Client: The target is the AraC effector-binding domain-containing protein from Domibacillus: MNPKIVDVRAVTVVGYEMSGTQEEIAALRPEWKERFLEAAGQIPEQTDGHLMDICLKRAGQLYTHCIAMEVNHIDIIPAGMSSLTIPAGSYALLEFHGEAEEVKYGFRSILTWAREHNVRLDANEFRIHVTVSDGHHHLYWRLADKRSEAIEEAV

The starting minibinder is: NPDYTTKSEFEGTVNGEPVDIEVFINYDRPENSWVSVFDAASQEEILHVRRDPDAPLTKESLLRQAVAALPGLTVERDADGGPYTISN

Predicted complex (target, then binder):
Amino acid sequence: MNPKIVDVRAVTVVGYEMSGTQEEIAALRPEWKERFLEAAGQIPEQTDGHLMDICLKRAGQLYTHCIAMEVNHIDIIPAGMSSLTIPAGSYALLEFHGEAEEVKYGFRSILTWAREHNVRLDANEFRIHVTVSDGHHHLYWRLADKRSEAIEEAV
Amino acid sequence: NPDYTTKSEFEGTVNGEPVDIEVFINYDRPENSWVSVFDAASQEEILHVRRDPDAPLTKESLLRQAVAALPGLTVERDADGGPYTISN
Repeated sequence: MNPKIVDVRAVTVVGYEMSGTQEEIAALRPEWKERFLEAAGQIPEQTDGHLMDICLKRAGQLYTHCIAMEVNHIDIIPAGMSSLTIPAGSYALLEFHGEAEEVKYGFRSILTWAREHNVRLDANEFRIHVTVSDGHHHLYWRLADKRSEAIEEAV
Repeated sequence: NPDYTTKSEFEGTVNGEPVDIEVFINYDRPENSWVSVFDAASQEEILHVRRDPDAPLTKESLLRQAVAALPGLTVERDADGGPYTISN
């Protein structure tokens, strides 16, 4: 499947944040996913119940991810969870069927497709993995705009 | 009419750690040619370098640009596993 550009609305999610290097995130993900799924029954106003793994921020080798689900609006947030908004905008979307361990190759495919087609991706924010069903994945990667690239973080 | 392009893959290491390497050549718009290096385990991009406009439009030239730009990179095999060695 080839990526395509889609316009998406802003969505509100509730979930657990985790931070670390890629290796630390990968090691933490199974436990945090299990904890999230056990607590998710306490999240009111869920939309479709699809599990999301959202790269909120990348700063060098440090990543912040959120394991979350979309909600219609914020009400009561389970202990230890937080809420955030995935911004409206244009995203590269890749739909694929396969194992969850293949998601990293899916995001790489979006990146190289973008390079081949002169599409600018945001290197640091909002790569989103949605598990639609077992073995069925939607990958979103936010497009950069000129404003986003001009606001490079002062570090 | 789409551009005439090729994409080639290579394997290598950066200081002994496995990487995957992609070379993209656009023969109709050579300035849209590049080389990228990815960590093999994570598939995160380590390096992205656009073609030097003064260099030949070849895979070898782009691979040599990657080796020059990324300390410790050695290109070791093409995608079919054949020997293909470029290093500093």

Consultant: All structures and binding effects here are computed rather than measured.

Client: What does A40Y+E44T do?

Consultant: Predicted affinity decreases sharply, and no reliable binding mode emerges. Binder loop residue E44 originally reaches target Q22, Y63 and R127. Threonine cannot replace its salt bridge to R127, although added bulk at 40, near target Y105, may also matter.

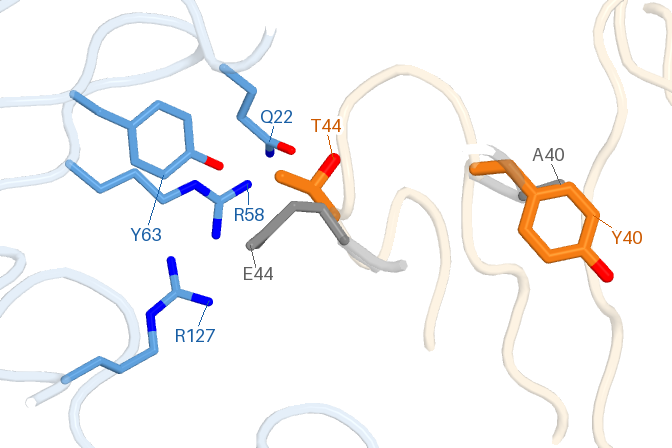
E44T+A40Y near target Q22, Y63 and R127, with old side chains gray, new ones orange and target residues blue. Dashes in these pictures mark polar contacts in a single prediction; a bond that most other predictions lack is treated as absent in the text.

Client: And F38Q+E45W?

Consultant: This mutant is computed to be strongly unfavorable, with its placement uncertain. It removes both an aromatic ring lying against target R108 and T112 and an acid paired with target R115. Either loss could be responsible.

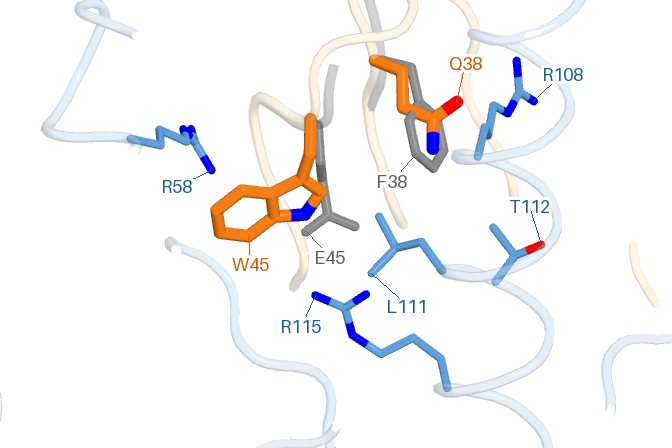
E45W+F38Q beside target R108, L111, T112 and R115.

Client: What about R51K+V67L+T74S?

Consultant: It ranks higher and becomes the best design so far. None of these conservative swaps touches the target consistently, so the contacts leave the gain unexplained.

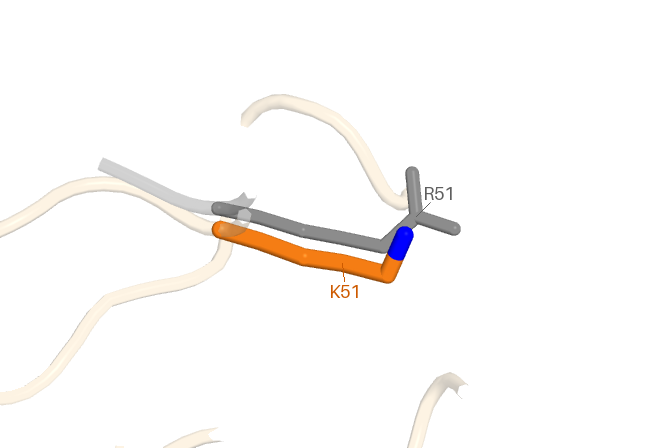
The binder's R51K swap.

Client: How does E9T+E22P fare?

Consultant: It ranks far lower, without a dependable docked structure. Binder E9 only grazes target R108, but E22 forms a salt bridge with it. Proline removes that charge and probably distorts the second strand.

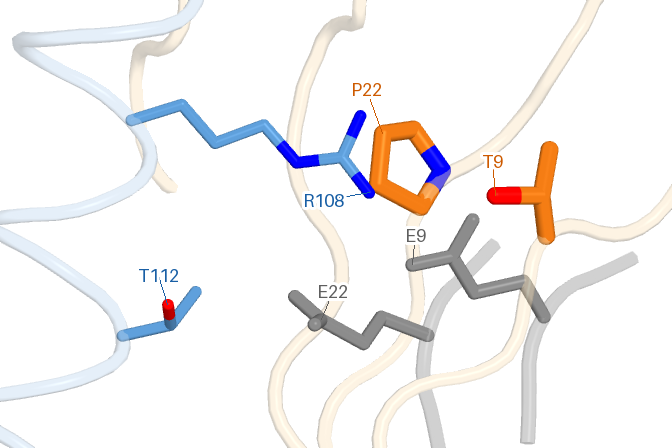
E22P+E9T near target R108 and T112.

Client: What happens with H48K+R50E?

Consultant: It is predicted to be highly deleterious, and the binder has no settled position. Binder H48 hydrogen-bonds to target R115, while R50 pairs with target E152. The swaps could put like charges together at both sites.

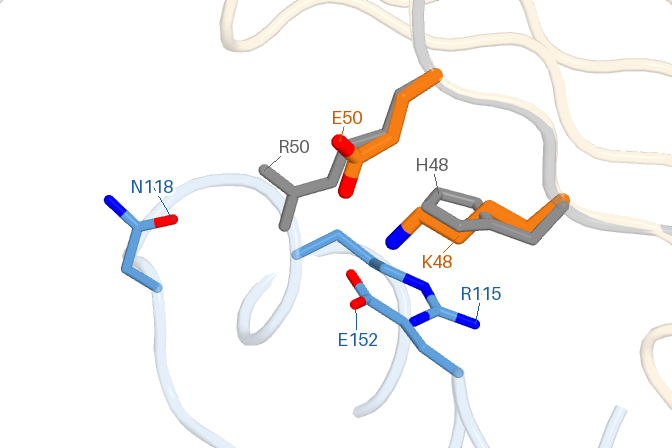
H48K+R50E with target R115, N118 and E152.

Client: And F24N+W34L?

Consultant: Predicted affinity decreases steeply, with no trustworthy arrangement of the complex. Binder F24 rests against target E116, and W34 against T112 and R115. Smaller side chains probably cover this helix less well.

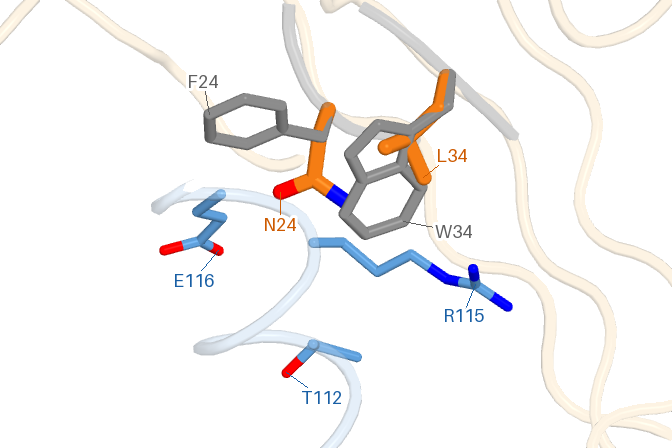
W34L+F24N facing target T112, R115 and E116.

Client: What of W34I+E44N?

Consultant: This ranks much lower. Isoleucine keeps contact with target R115 but loses T112. Neutral asparagine gives up the bonds to target Q22, Y63 and R127, merely brushing Q22. The binder also shifts, breaking its K7 salt bridge to target E116.

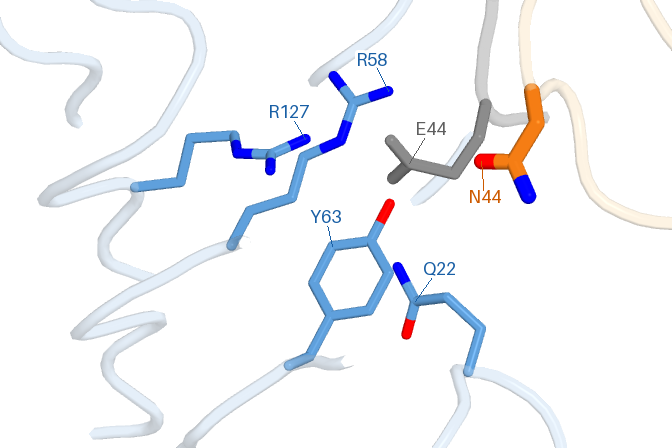
E44N near target Q22, Y63 and R127.

Client: How about D28S+A41K+T85R?

Consultant: It is computed to be unfavorable. Binder positions 28 and 85 make no lasting target contact, and 41 keeps its backbone hydrogen bond to target K104. Binder E44 stops nestling against target Y63, but no single swap clearly accounts for that.

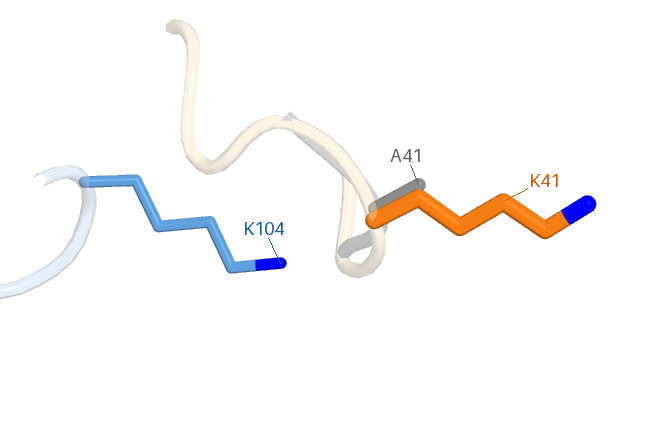
A41K beside target K104.

Client: And W34I+A41Q?

Consultant: Predicted affinity decreases greatly. Glutamine preserves the backbone bond to target K104, while isoleucine again loses target T112 and the binder moves. Both W34I mutants shift, suggesting that the broad tryptophan ring helps seat the binder, though neither isolates it.

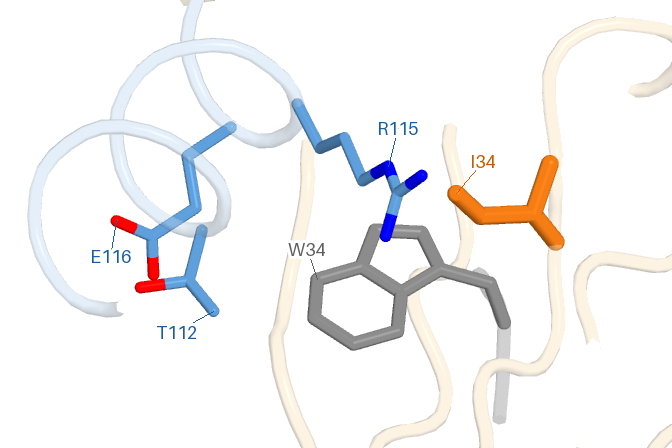
W34I against target T112, R115 and E116.

Client: What does Y4R+E45D give?

Consultant: It is predicted to be beneficial and is carried forward. Binder D45 retains the contact with target L111 and the salt bridge to R115, adding a backbone hydrogen bond to R58. Binder K7 and E22 gain contacts with target T112 as W34 leaves it. The shorter acid may fit better, although Y4R could contribute without touching the target.

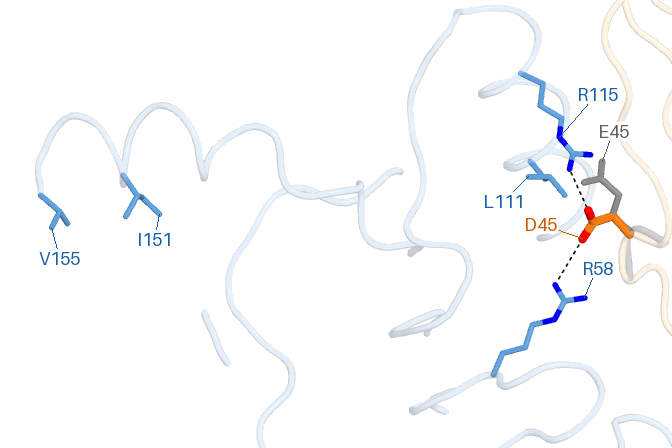
E45D with target R58, L111 and R115.

Client: What about E22M+D45N?

Consultant: It ranks far below the best design so far. Methionine still touches target T112 but loses the hydrogen bond there and the R108 salt bridge. Asparagine trades the salt bridge with target R115 for a hydrogen bond and loses R58. Binder E9 picks up target R108, apparently too little compensation for neutralizing both acids.

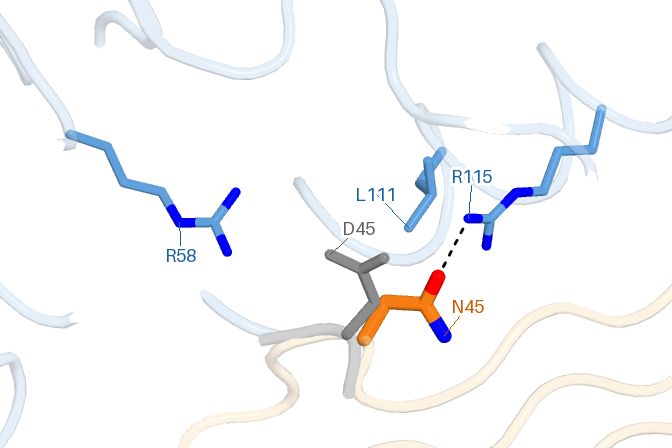
D45N near target R58, L111 and R115.

Client: And D28S+A41K?

Consultant: Predicted affinity increases, making this the best design so far. Binder S28 makes no stable target contact and K41 keeps the backbone bond to target K104, so contacts offer no explanation. The pair ranks lower in the earlier mutant with T85R, but that also lacks Y4R+E45D, so T85R cannot be singled out.

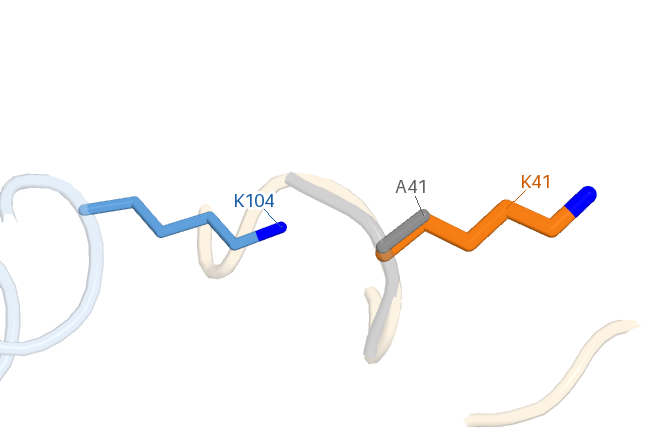
A41K next to target K104.

Client: How does Q43S+E44S compare?

Consultant: It is computed to be unfavorable. Binder S43 still lies against target K104, Y105 and R108, but loses the hydrogen bond to R108. S44 bonds to target Q22 while giving up Y63 and the salt bridges to R58 and R127. Serine seems too short to serve this loop as well.

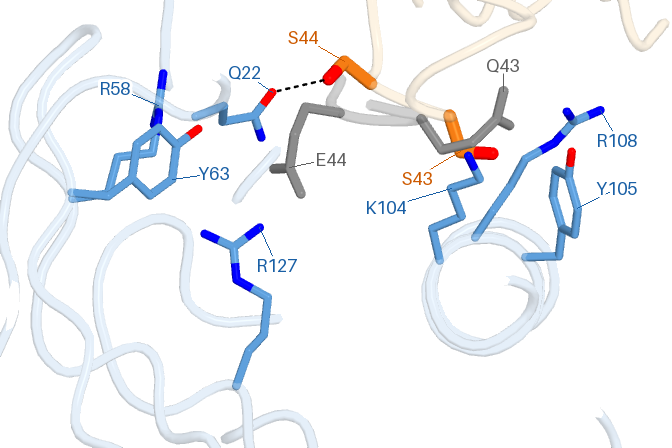
Q43S+E44S among target Q22, R58, Y63, R108 and R127.

Client: What about D20E+H48R+R50K?

Consultant: This is predicted to be strongly deleterious. Binder E20 keeps the salt bridge to target R108, but R48 replaces a hydrogen bond to target R115 with a nearby positive charge, and K50 loses the bond to target N118. Repulsion at 48 would fit the H48K mutant too, though both carry other swaps.

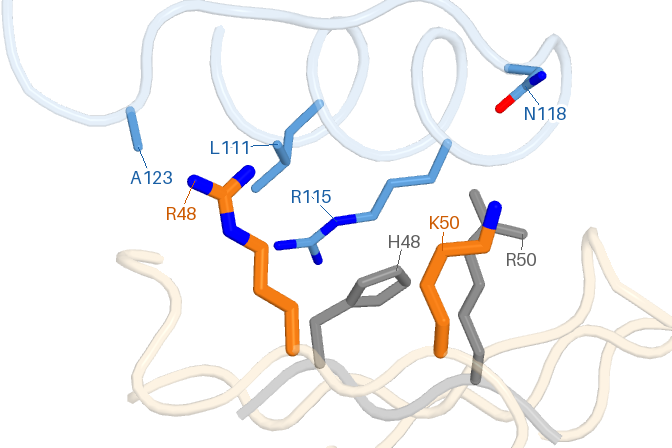
H48R+R50K near target R115 and N118.

Client: And N32G+F38N+K41R?

Consultant: It ranks much lower, and its docking is unresolved. Glycine lacks the side chain with which binder N32 bonds to the backbone of target E116, and asparagine removes the ring against target R108. Position 41 binds through its backbone, making K41R a less obvious cause.

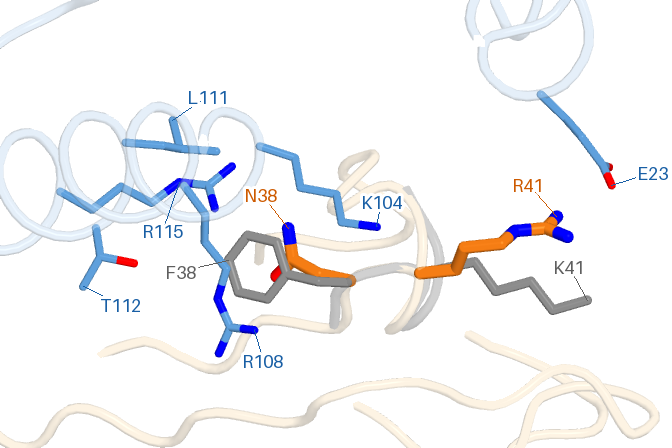
F38N+K41R near target K104, R108 and T112.

Client: What does N32V+E44D do?

Consultant: Predicted affinity decreases substantially. Valine loses the bond to the backbone of target E116. Aspartate keeps the charge, yet loses target R58, Y63 and R127 and only skims Q22, suggesting that reach matters at 44. Binder S36 and H48 also lose their hydrogen bonds to target R115.

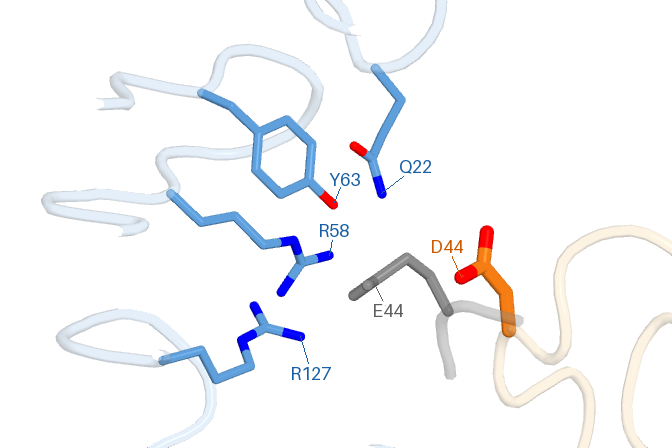
E44D with target Q22, R58, Y63 and R127.

Client: And E22D+F24R+K41A?

Consultant: It is computed to be very unfavorable. Binder D22 keeps the salt bridge to target R108 but loses T112, and R24 leaves target E116 despite their opposite charges. A41 retains the backbone bond to target K104. The binder shifts, and its K7 and N32 also release target E116.

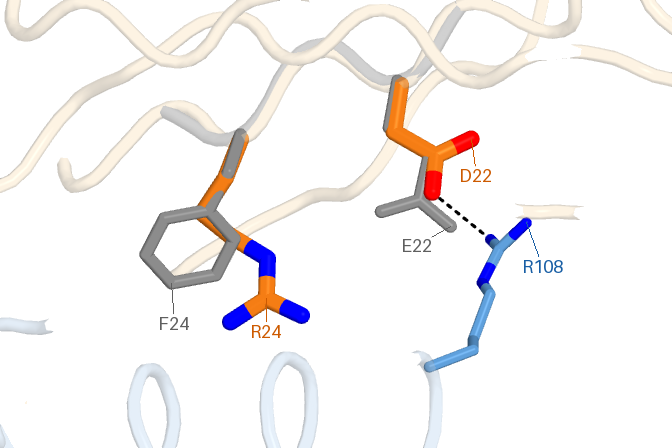
E22D+F24R with target R108.

Client: Which design is best overall?

Consultant: The one combining R51K+V67L+T74S, Y4R+E45D and D28S+A41K. It ranks far higher than the start, with a confidently predicted interface: NPDRTTKSEFEGTVNGEPVDIEVFINYSRPENSWVSVFDAKSQEDILHVRKDPDAPLTKESLLRQALAALPGLSVERDADGGPYTISN

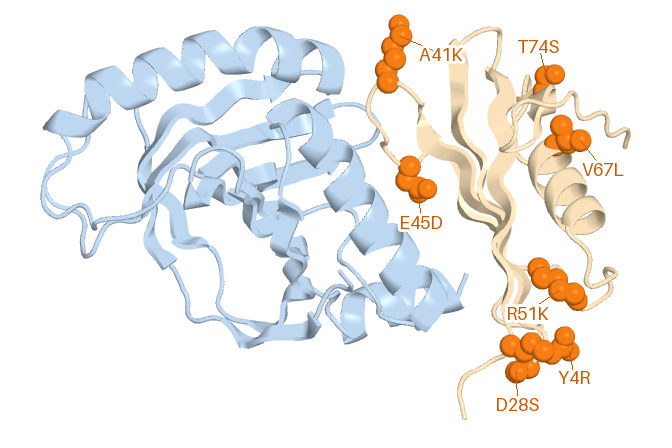
The final complex, with the target pale blue, the binder pale orange and changed side chains as orange spheres.

Client: What does this target want from a binder?

Consultant: The predictions favor acids placed to meet its arginines: binder D20 and E22 at target R108, D45 at R115, and E44 at R58 and R127. Length appears to matter, with glutamate preferred at 22 and 44, and aspartate fitting at 45.

They also favor binder aromatics along the target helix, with F38 on R108, W34 on R115 and F24 on E116. Polar partners complete the interface: binder Q43 for target R108, S36 and H48 for R115, K7 and N32 for E116, and R50 for N118. Binder position 41 holds target K104 through its backbone, using varied side chains.

Because the swaps come in groups, these individual preferences are inferences. The predictions argue against neutralizing the acids, shortening E44, replacing the aromatics, putting proline in the second strand, or placing a positive charge at binder position 48, beside target R115.